# Editing a minibinder against the Klebsiella aerogenes monoamine regulon transcriptional regulator

Target: MSALLKASRNDAIIARCLQTISQLIPLTSAVFYRVNNRLKPENYILHNISDNTHQQYLENFQPLDPLLPSHFSHQNTTVAAMTPRLCDRNRHYYHEFMLPNNVRDMTEIFIRRERRIVAGISLMRDVPFSSEERQRAQAVLPLVELAIRDCLQEEDDLPAILTAKEREIVGMVREGASNKLIARQLDISLSTVKTHLRNIFAKTEVVNRTELVSRTWMPAAQRTLHL

Starting binder: MYDLTIEDDDGSVTITATLGDLTEDELVDFFIDTVGIDLDDYFVFFVIDEDGQPALPAISADGSRTYRLRYRRRR

Predicted structure:
């Protein structure tokens, strides 16, 4: 199965999970995201959130988000939500980002593997979620985890044998960077870049740059689903 | 009716109580006011843990101090 067909299947599974959650817990909008090994969200799937709103979040508000995965990395929390008693930072986030986008409450669901957060789901709407709705989110989580297990496995397998430097180079190659640009950005010689690429090709069992991109295709940084 | 405990960051139970019917918002107020949580220094959340148990952690901004209210509503 090609990387593009697998990615389309994975998105369909995640969309079905979000749709099912929306039937159990009325919501206005939702976001699914993966969490990398530095606890940073990536690979967003947006439901009923404009690209403009999401870019505003990434550019201006993400450091202020009270429900970032990094806040819960050393906890056994599966569901988290803000309380009505807000500190100044959370009050700012609420008034400057949430309310202008018609969000009155958020419930975050954390998906873990080996006790590490590997994905999250944000549920949002214009009225508060109840304690019963938060309990429903927790109750459905094992089924969601089962449904997306293989989706997350693909992310974990994507060049697992590569060094940190090699992963950085693969990222730049997928963005279309030339070998010259890679050399400049990493402050290394062109011959060193070529050596890294040769090692990457061997480790990923591809023969050229085009095959590398095709084999290691990743979802876009964000996608919007309408269902 | 809520049965509740308040714990500090070493797991020592500092308060055990049974309270009448409170809203969840009133429970947050009780936690903050009883412990004296300074919202300039602490973030307070509704959480559910892996075992399905609800709680209110209060986590200091640098992560070094925590309080936790564990509660069970009778049904």
């Amino acid at each position: 199965m090609s990387a593009l067909l697998k990615a389309s299947r994975n998105d369909a599974i995640i969309a079905r999970c979000l749709q099912t959650i929306s039937q159990l817990i009325p919501l206005t909008s939702a976001v699914f995201y993966r969490v990398n090994n530095r606890l940073k969200p990536e690979n967003y799937i947006l439901h009923n959130i404009s690209d403009n709103t999401h870019q505003q979040y990434l550019e201006n508000f993400q450091p202020l988000d009270p429900l970032l995965p990094s806040h819960f990395s050393h906890q056994n929390t599966t569901v988290a939500a803000m309380t009505p008693r807000l500190c100044d930072r959370n009050r700012h986030y609420y008034h400057e980002f949430m309310l202008p986008n018609n969000v009155r409450d958020m419930t975050e669901i954390f998906i873990r593997r080996e006790r590490r957060i590997v994905a999250g789901i944000s549920l949002m709407r214009d009225v508060p979620f109840s304690s019963e709705e938060r309990q429903r989110a927790q109750a459905v989580l094992p089924l969601v985890e089962l449904a997306i297990r293989d989706c997350l496995q693909e992310e974990d397998d994507l060049p697992a044998i590569l060094t940190a430097k090699e992963r950085e180079i693969v990222g730049m190659v997928r963005e279309g960077a030339s070998n010259k640009l890679i050399a400049r950005q990493l402050d290394i010689s062109l011959s060193t870049v070529k050596t890294h690429l040769r090692n990457i090709f061997a480790k990923t069992e591809v023969v050229n740059r085009t095959e590398l991109v095709s084999r290691t295709w990743m979802p876009a940084a964000q996608r919007t689903l309408h269902l | 009716m809520y049965d509740l405990t308040i714990e500090d960051d070493d797991g020592s139970v500092t308060i055990t109580a049974t309270l009448g019917d409170l809203t969840e918002d009133e429970l947050v107020d009780f936690f903050i006011d009883t412990v004296g949580i300074d919202l300039d220094d602490y973030f307070v959340f509704f959480v559910i843990d892996e075992d399905g148990q609800p709680a209110l952690p209060a986590i200091s901004a640098d992560g070094s101090r925590t309080y936790r209210l564990r509660y069970r509503r009778r049904r």

Every structure here is a computed model, and every binding outcome is predicted from those models, not measured.

## Round 1: Asp49→Gln

Problem: Binder Asp49, in strand 3, rests against target Asn76 and makes a backbone hydrogen bond with Thr78. Is Asp49→Gln worth pursuing for binding?

Solution: No, predicted binding is far worse, so the starting design remains the baseline. Gln49 holds no steady contact, and the binder docks differently. The shorter aspartate may fit this strand end better.

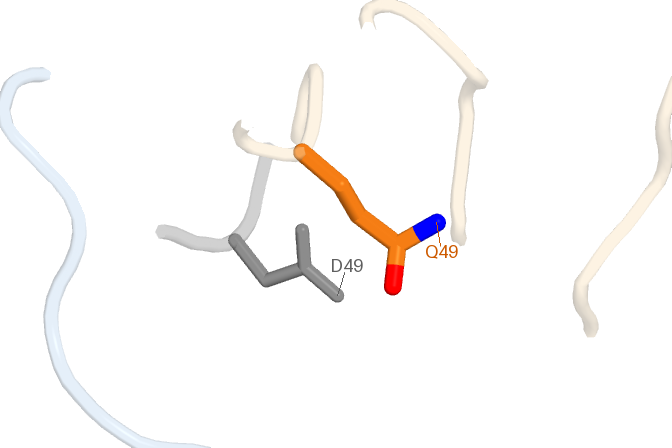
Asp49→Gln, with the old binder overlaid on the new pose: old side chain gray, new orange, and no target residues (otherwise blue) within range. These views use one predicted model apiece and draw its polar contacts as dashes; a bond that most other predictions lack is treated as absent in the text.

## Round 2: Glu24→His, Asp29→Gln, Phe45→Ile, Arg73→His

Problem: In binder helix 1, Glu24 and Asp29 form salt bridges with target Arg134 and Arg85, respectively. Binder Phe45 lies against target Pro66, Leu67 and Phe72, while binder Arg73 makes no lasting contact. Before these edits go on the order sheet, do they hurt binding?

Solution: Yes, predicted binding suffers greatly, and the baseline stays. His24 only grazes target Thr83, Gln29 hydrogen-bonds to Arg85, Ile45 loses Pro66, and His73 stays unengaged. Losing both original salt bridges is a plausible cause, though no edit is isolated.

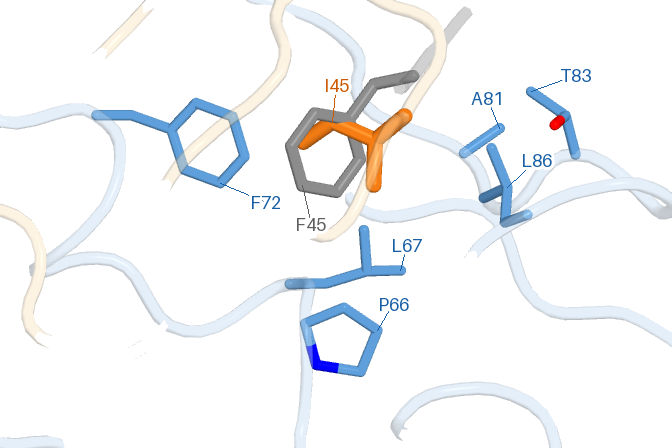
Phe45→Ile beside target Pro66, Leu67 and Phe72.

## Round 3: Leu39→Glu, Val44→Leu, Val47→Ile, Arg75→Asn

Problem: Binder loop residue Leu39 touches target Arg85 and Cys87. In strand 3, Val44 brushes target Thr83 and Val47 meets target Thr77 and Ala80; the binder's terminal Arg75 is free. Do these edits help or hurt?

Solution: They hurt predicted binding and are dropped. Glu39 gains a salt bridge with Arg85 but loses Cys87, while the other edited positions keep their contacts unchanged. These contacts do not clearly explain the decline.

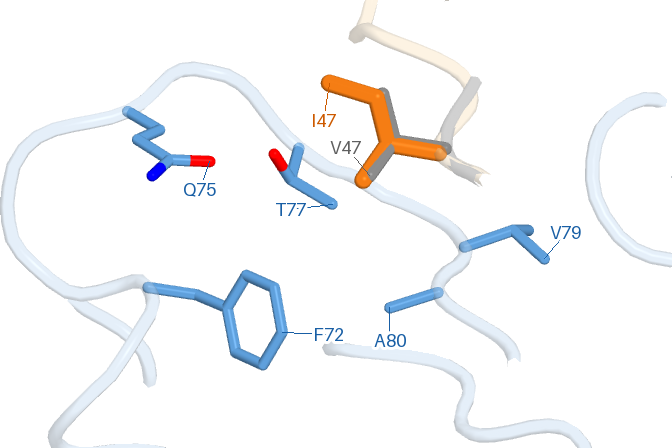
Val47→Ile beside target Thr77 and Ala80.

## Round 4: Glu50→Ala

Problem: Binder loop residue Glu50 pairs its backbone with target Asn76 and leans on Asn76 and Thr78. Is Glu50→Ala worth pursuing?

Solution: Not for binding; the prediction is about the same, so the baseline stands. Ala50 loses the packing but keeps the backbone hydrogen bond, suggesting that the glutamate side chain adds little.

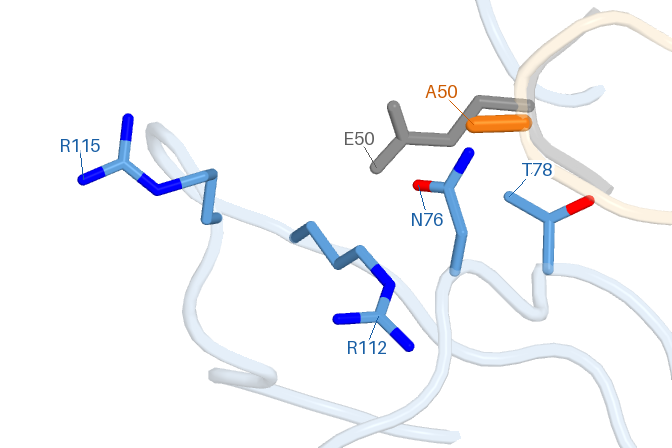
Glu50→Ala beside target Asn76 and Thr78.

## Round 5: Val28→Gln, Ile32→Asn, Asp33→Tyr, Asp49→Leu

Problem: Along binder helix 1, Val28, Ile32 and, faintly, Asp33 touch target Arg85. Val28 also meets target Thr83, and Asp49 engages target Asn76 and Thr78. Before ordering, do these edits hurt binding?

Solution: Yes, predicted binding falls steeply, and none is kept. The model finds no reliable placement for the binder. Making the helix's hydrophobic contacts polar may contribute, as may replacing Asp49.

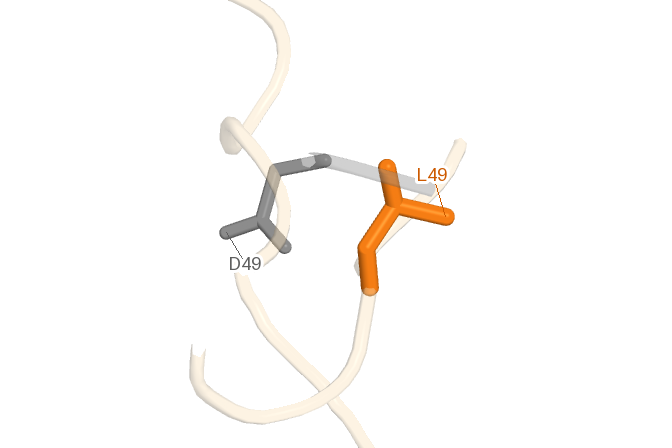
Asp49→Leu, with the old binder overlaid on the new pose and no target residue drawn.

## Round 6: Val28→Gln

Problem: Binder Val28 sits against target Thr83 and Arg85. Does Val28→Gln alone help or hurt?

Solution: It hurts predicted binding badly, so valine stays. This edit alone leaves the docking uncertain. A compact hydrophobe probably suits the nonpolar parts of threonine and arginine better than a longer, polar amide does.

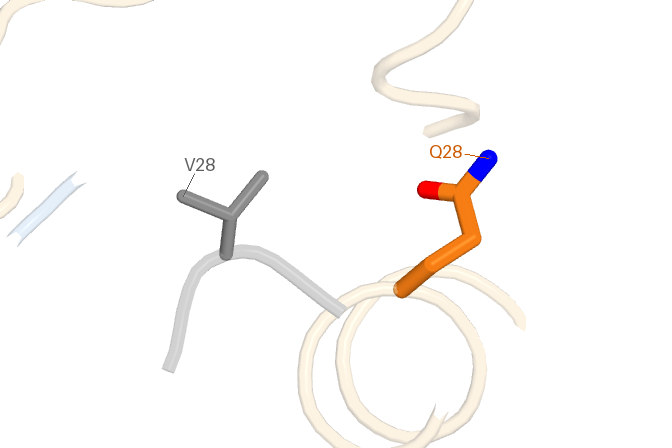
Val28→Gln, with the old binder overlaid on the new pose and no target residue drawn.

## Round 7: Leu39→Val, Phe43→Glu, Phe46→Trp, Ile48→Tyr

Problem: Binder Leu39 and Phe43 both touch target Cys87. Binder Phe46 and Ile48 hydrogen-bond to the backbone of the target strand spanning Thr78 to Ala81, and both reach target Arg134. Is this variant worth pursuing?

Solution: No, it is predicted to bind far worse and is discarded. No trustworthy pose emerges. Larger rings at 46 and 48 might crowd the strand pairing, but the other edits could also be responsible.

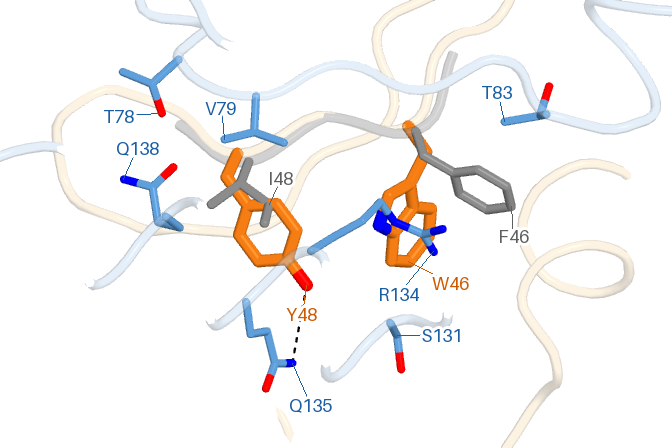
Ile48→Tyr and Phe46→Trp with target Val79, Arg134, Gln135 and Gln138.

## Round 8: Val44→Leu

Problem: Binder Val44, in strand 3, only skims target Thr83. Before Val44→Leu goes on the order sheet, does it hurt binding?

Solution: No, it slightly helps predicted binding and joins the baseline. Leu44 settles against Thr83, probably because its extra carbon extends its reach. The decline in round 3 therefore likely involves the accompanying edits.

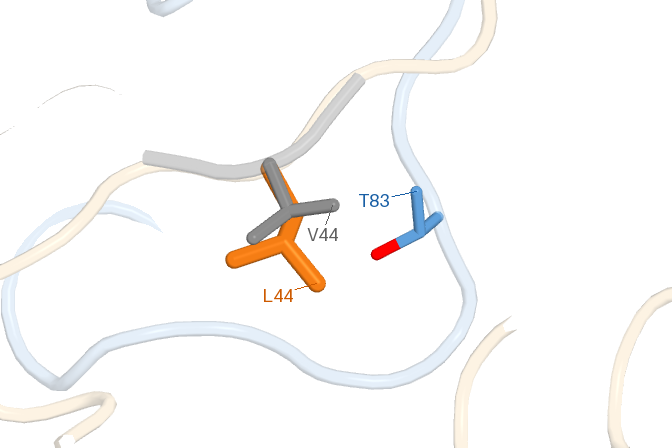
Val44→Leu beside target Thr83.

## Round 9: Leu44→Asn, Ile48→Leu, Glu50→Phe, Gly52→Thr

Problem: Binder Leu44 touches target Thr83, and Ile48 nestles against target Val79, Arg134, Gln135 and Gln138. Glu50 makes backbone hydrogen bonds with target Asn76 and Gln138, as does binder Gly52 with Gln135. Do these edits help or hurt?

Solution: They hurt severely in the prediction, and the baseline holds. The new contacts cannot be read reliably. Losing leucine's packing at 44 or glycine's flexibility at 52 may contribute.

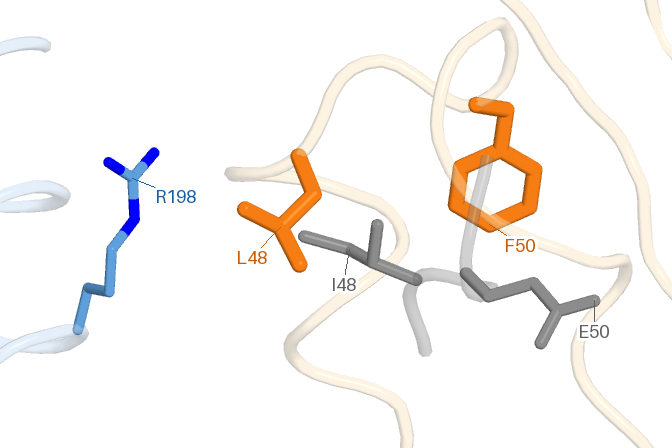
Ile48→Leu and Glu50→Phe with target Arg198, the old binder overlaid on the new pose.

## Round 10: Leu39→Glu, Phe45→Glu, Glu50→Ala, Arg68→Thr

Problem: Binder Leu39 meets target Arg85, Phe45 covers target Pro66, Leu67 and Phe72, Glu50 engages target Asn76 and Gln138, and Arg68 grazes target Gln75. Is this variant worth pursuing?

Solution: No, modelled binding is far worse, and the edits are dropped. The binder's placement is unresolved. Putting a charge at 45 against a hydrophobic patch is a likely, though unproven, cause.

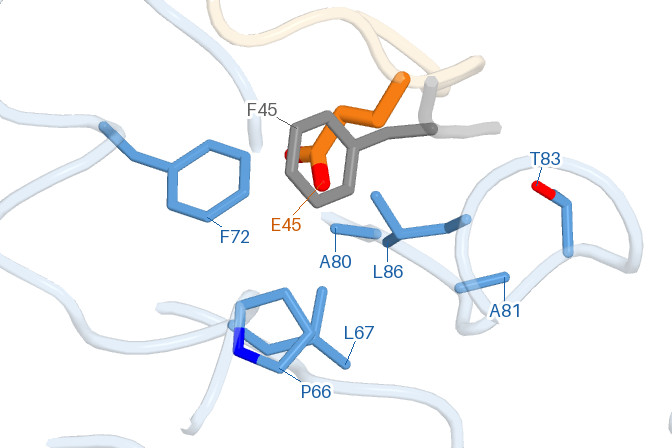
Phe45→Glu with target Pro66, Leu67 and Phe72.

## Round 11: Asp40→Asn, Phe45→Ile, Phe46→Leu, Ile48→Met

Problem: Binder Asp40 sits near the similarly charged target Asp88. Phe45 covers the hydrophobic patch, Phe46 meets target Thr83, Pro84 and Arg134, and Ile48 lies against target Val79 and the neighbouring helix. Before ordering, do these edits hurt binding?

Solution: No, the prediction is essentially neutral, and the baseline stays. Asn40 hydrogen-bonds to target Arg91, Ile45 and Met48 keep the same partners, and Leu46 loses Thr83 and Pro84 but retains its backbone pairing. The strand seems to tolerate these hydrophobic replacements, though gains could mask losses.

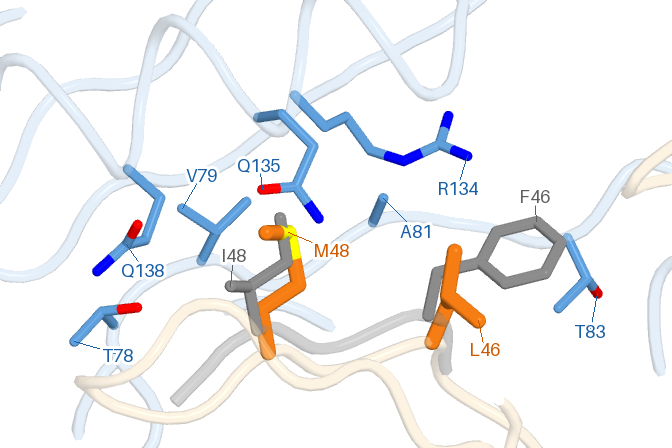
Ile48→Met and Phe46→Leu with target Val79, Ala81 and Arg134.

## Round 12: Ile15→His, Phe45→Tyr, Pro54→Leu, Leu56→Val

Problem: Binder Ile15 has no steady partner, and Phe45 rests on target Pro66, Leu67 and Phe72. In binder strand 4, Pro54 brushes target Gln135 and Leu56 brushes target Thr83. Do these edits help or hurt?

Solution: They help predicted binding, and all enter the baseline. Tyr45 keeps the ring packing and adds a hydrogen bond to Pro66's backbone, while Leu54 presses against Gln135. Either gain could explain the result; contacts at His15 and Val56 are unchanged.

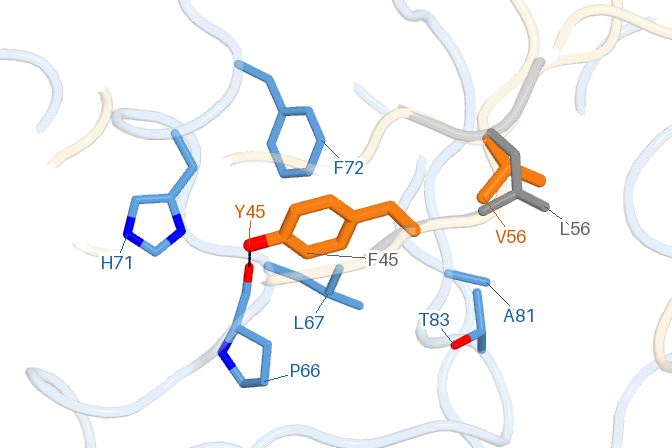
Phe45→Tyr and Leu56→Val with target Pro66, Leu67, Phe72 and Thr83.

## Round 13: Leu39→Trp, Asp40→Tyr, Asp49→Thr, Glu50→Tyr

Problem: Binder Leu39 touches target Arg85, Asp40 lies near target Asp88, and Asp49 and Glu50 lean on target Asn76. Is this variant worth pursuing?

Solution: No, expected binding is far worse, so the baseline remains. The model cannot settle on a pose. Bulky loop aromatics may interfere, and replacing Asp49 again accompanies a large decline.

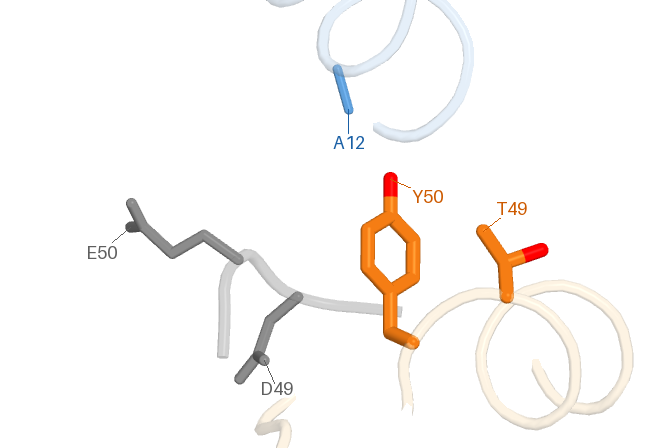
Glu50→Tyr and Asp49→Thr with target Ala12, the old binder overlaid on the new pose.

## Round 14: Arg68→Ser

Problem: Binder Arg68, in strand 5, has no steady contact in the baseline. Before Arg68→Ser is ordered, does it hurt binding?

Solution: No, it is predicted to be essentially neutral, and arginine stays. Ser68 is likewise unengaged, suggesting that this position contributes little.

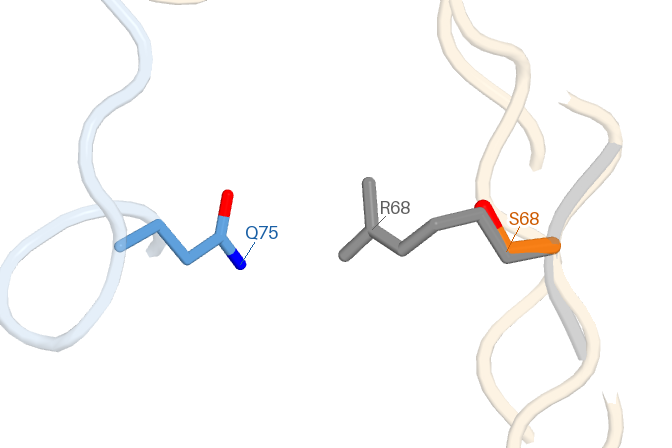
Arg68→Ser near target Gln75.

## Round 15: Phe43→Ser, Pro57→Leu, Ala61→Pro, Gly63→Leu

Problem: Binder Phe43 lies against target Cys87, Arg89 and Asn90. Binder Pro57, in strand 4, and loop residues Ala61 and Gly63 lack stable contacts. Do these edits help or hurt?

Solution: They help slightly in the prediction and are kept. Ser43 hydrogen-bonds to Asn90, Leu57 reaches target Phe72 and Gln75, Leu63 meets target His71, and Pro61 stays free. Binder Asp40 and Leu44 gain backbone hydrogen bonds with target Asp88 and Thr83, respectively. The wider interface may explain the gain, but no single edit can be credited.

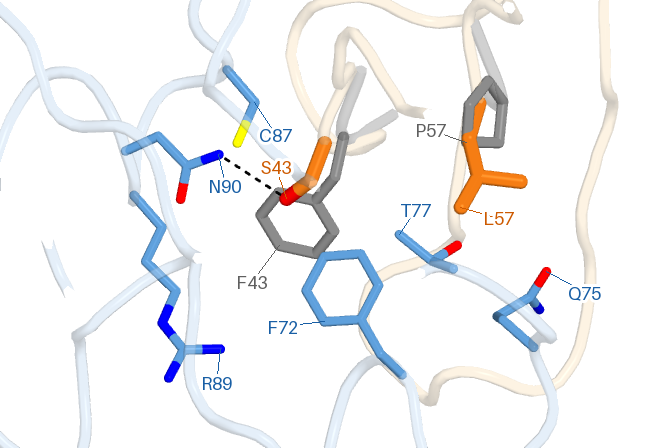
Phe43→Ser and Pro57→Leu with target Phe72, Gln75, Cys87 and Asn90.

## The resulting design

Round 15 gives the best design, predicted to bind far better than the start. It combines the edits from rounds 8, 12 and 15.

Final binder: MYDLTIEDDDGSVTHTATLGDLTEDELVDFFIDTVGIDLDDYSLYFVIDEDGQLAVLAISPDLSRTYRLRYRRRR

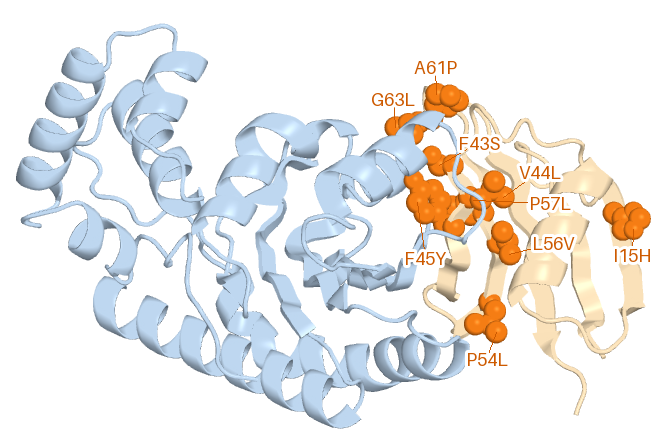
The final complex, with the target pale blue, the binder pale orange and side chains that differ from the start as orange spheres.

## What does this target want from a binder?

The predictions favor a binder strand whose backbone pairs along the target from Asn76 to Thr83, with hydrophobic side chains at binder positions 44 to 48. Leucine at 44 reaches target Thr83. Tyrosine at 45 covers target Pro66, Leu67 and Phe72 while adding a hydrogen bond, and Phe46 and Ile48 reach the target helix around Arg134.

On binder helix 1, they favor a compact hydrophobe at 28 and, less certainly, acids at 24 and 29 facing target Arg134 and Arg85. Leucines at binder positions 54, 57 and 63 and serine at 43 add peripheral contacts, though their benefit is seen only in combinations.

The clearest edits to avoid are Val28→Gln and Asp49→Gln, each of which sharply lowers predicted binding alone. Grouped edits also caution against other replacements of Asp49, a negative charge at 45, and larger aromatics at 46 and 48.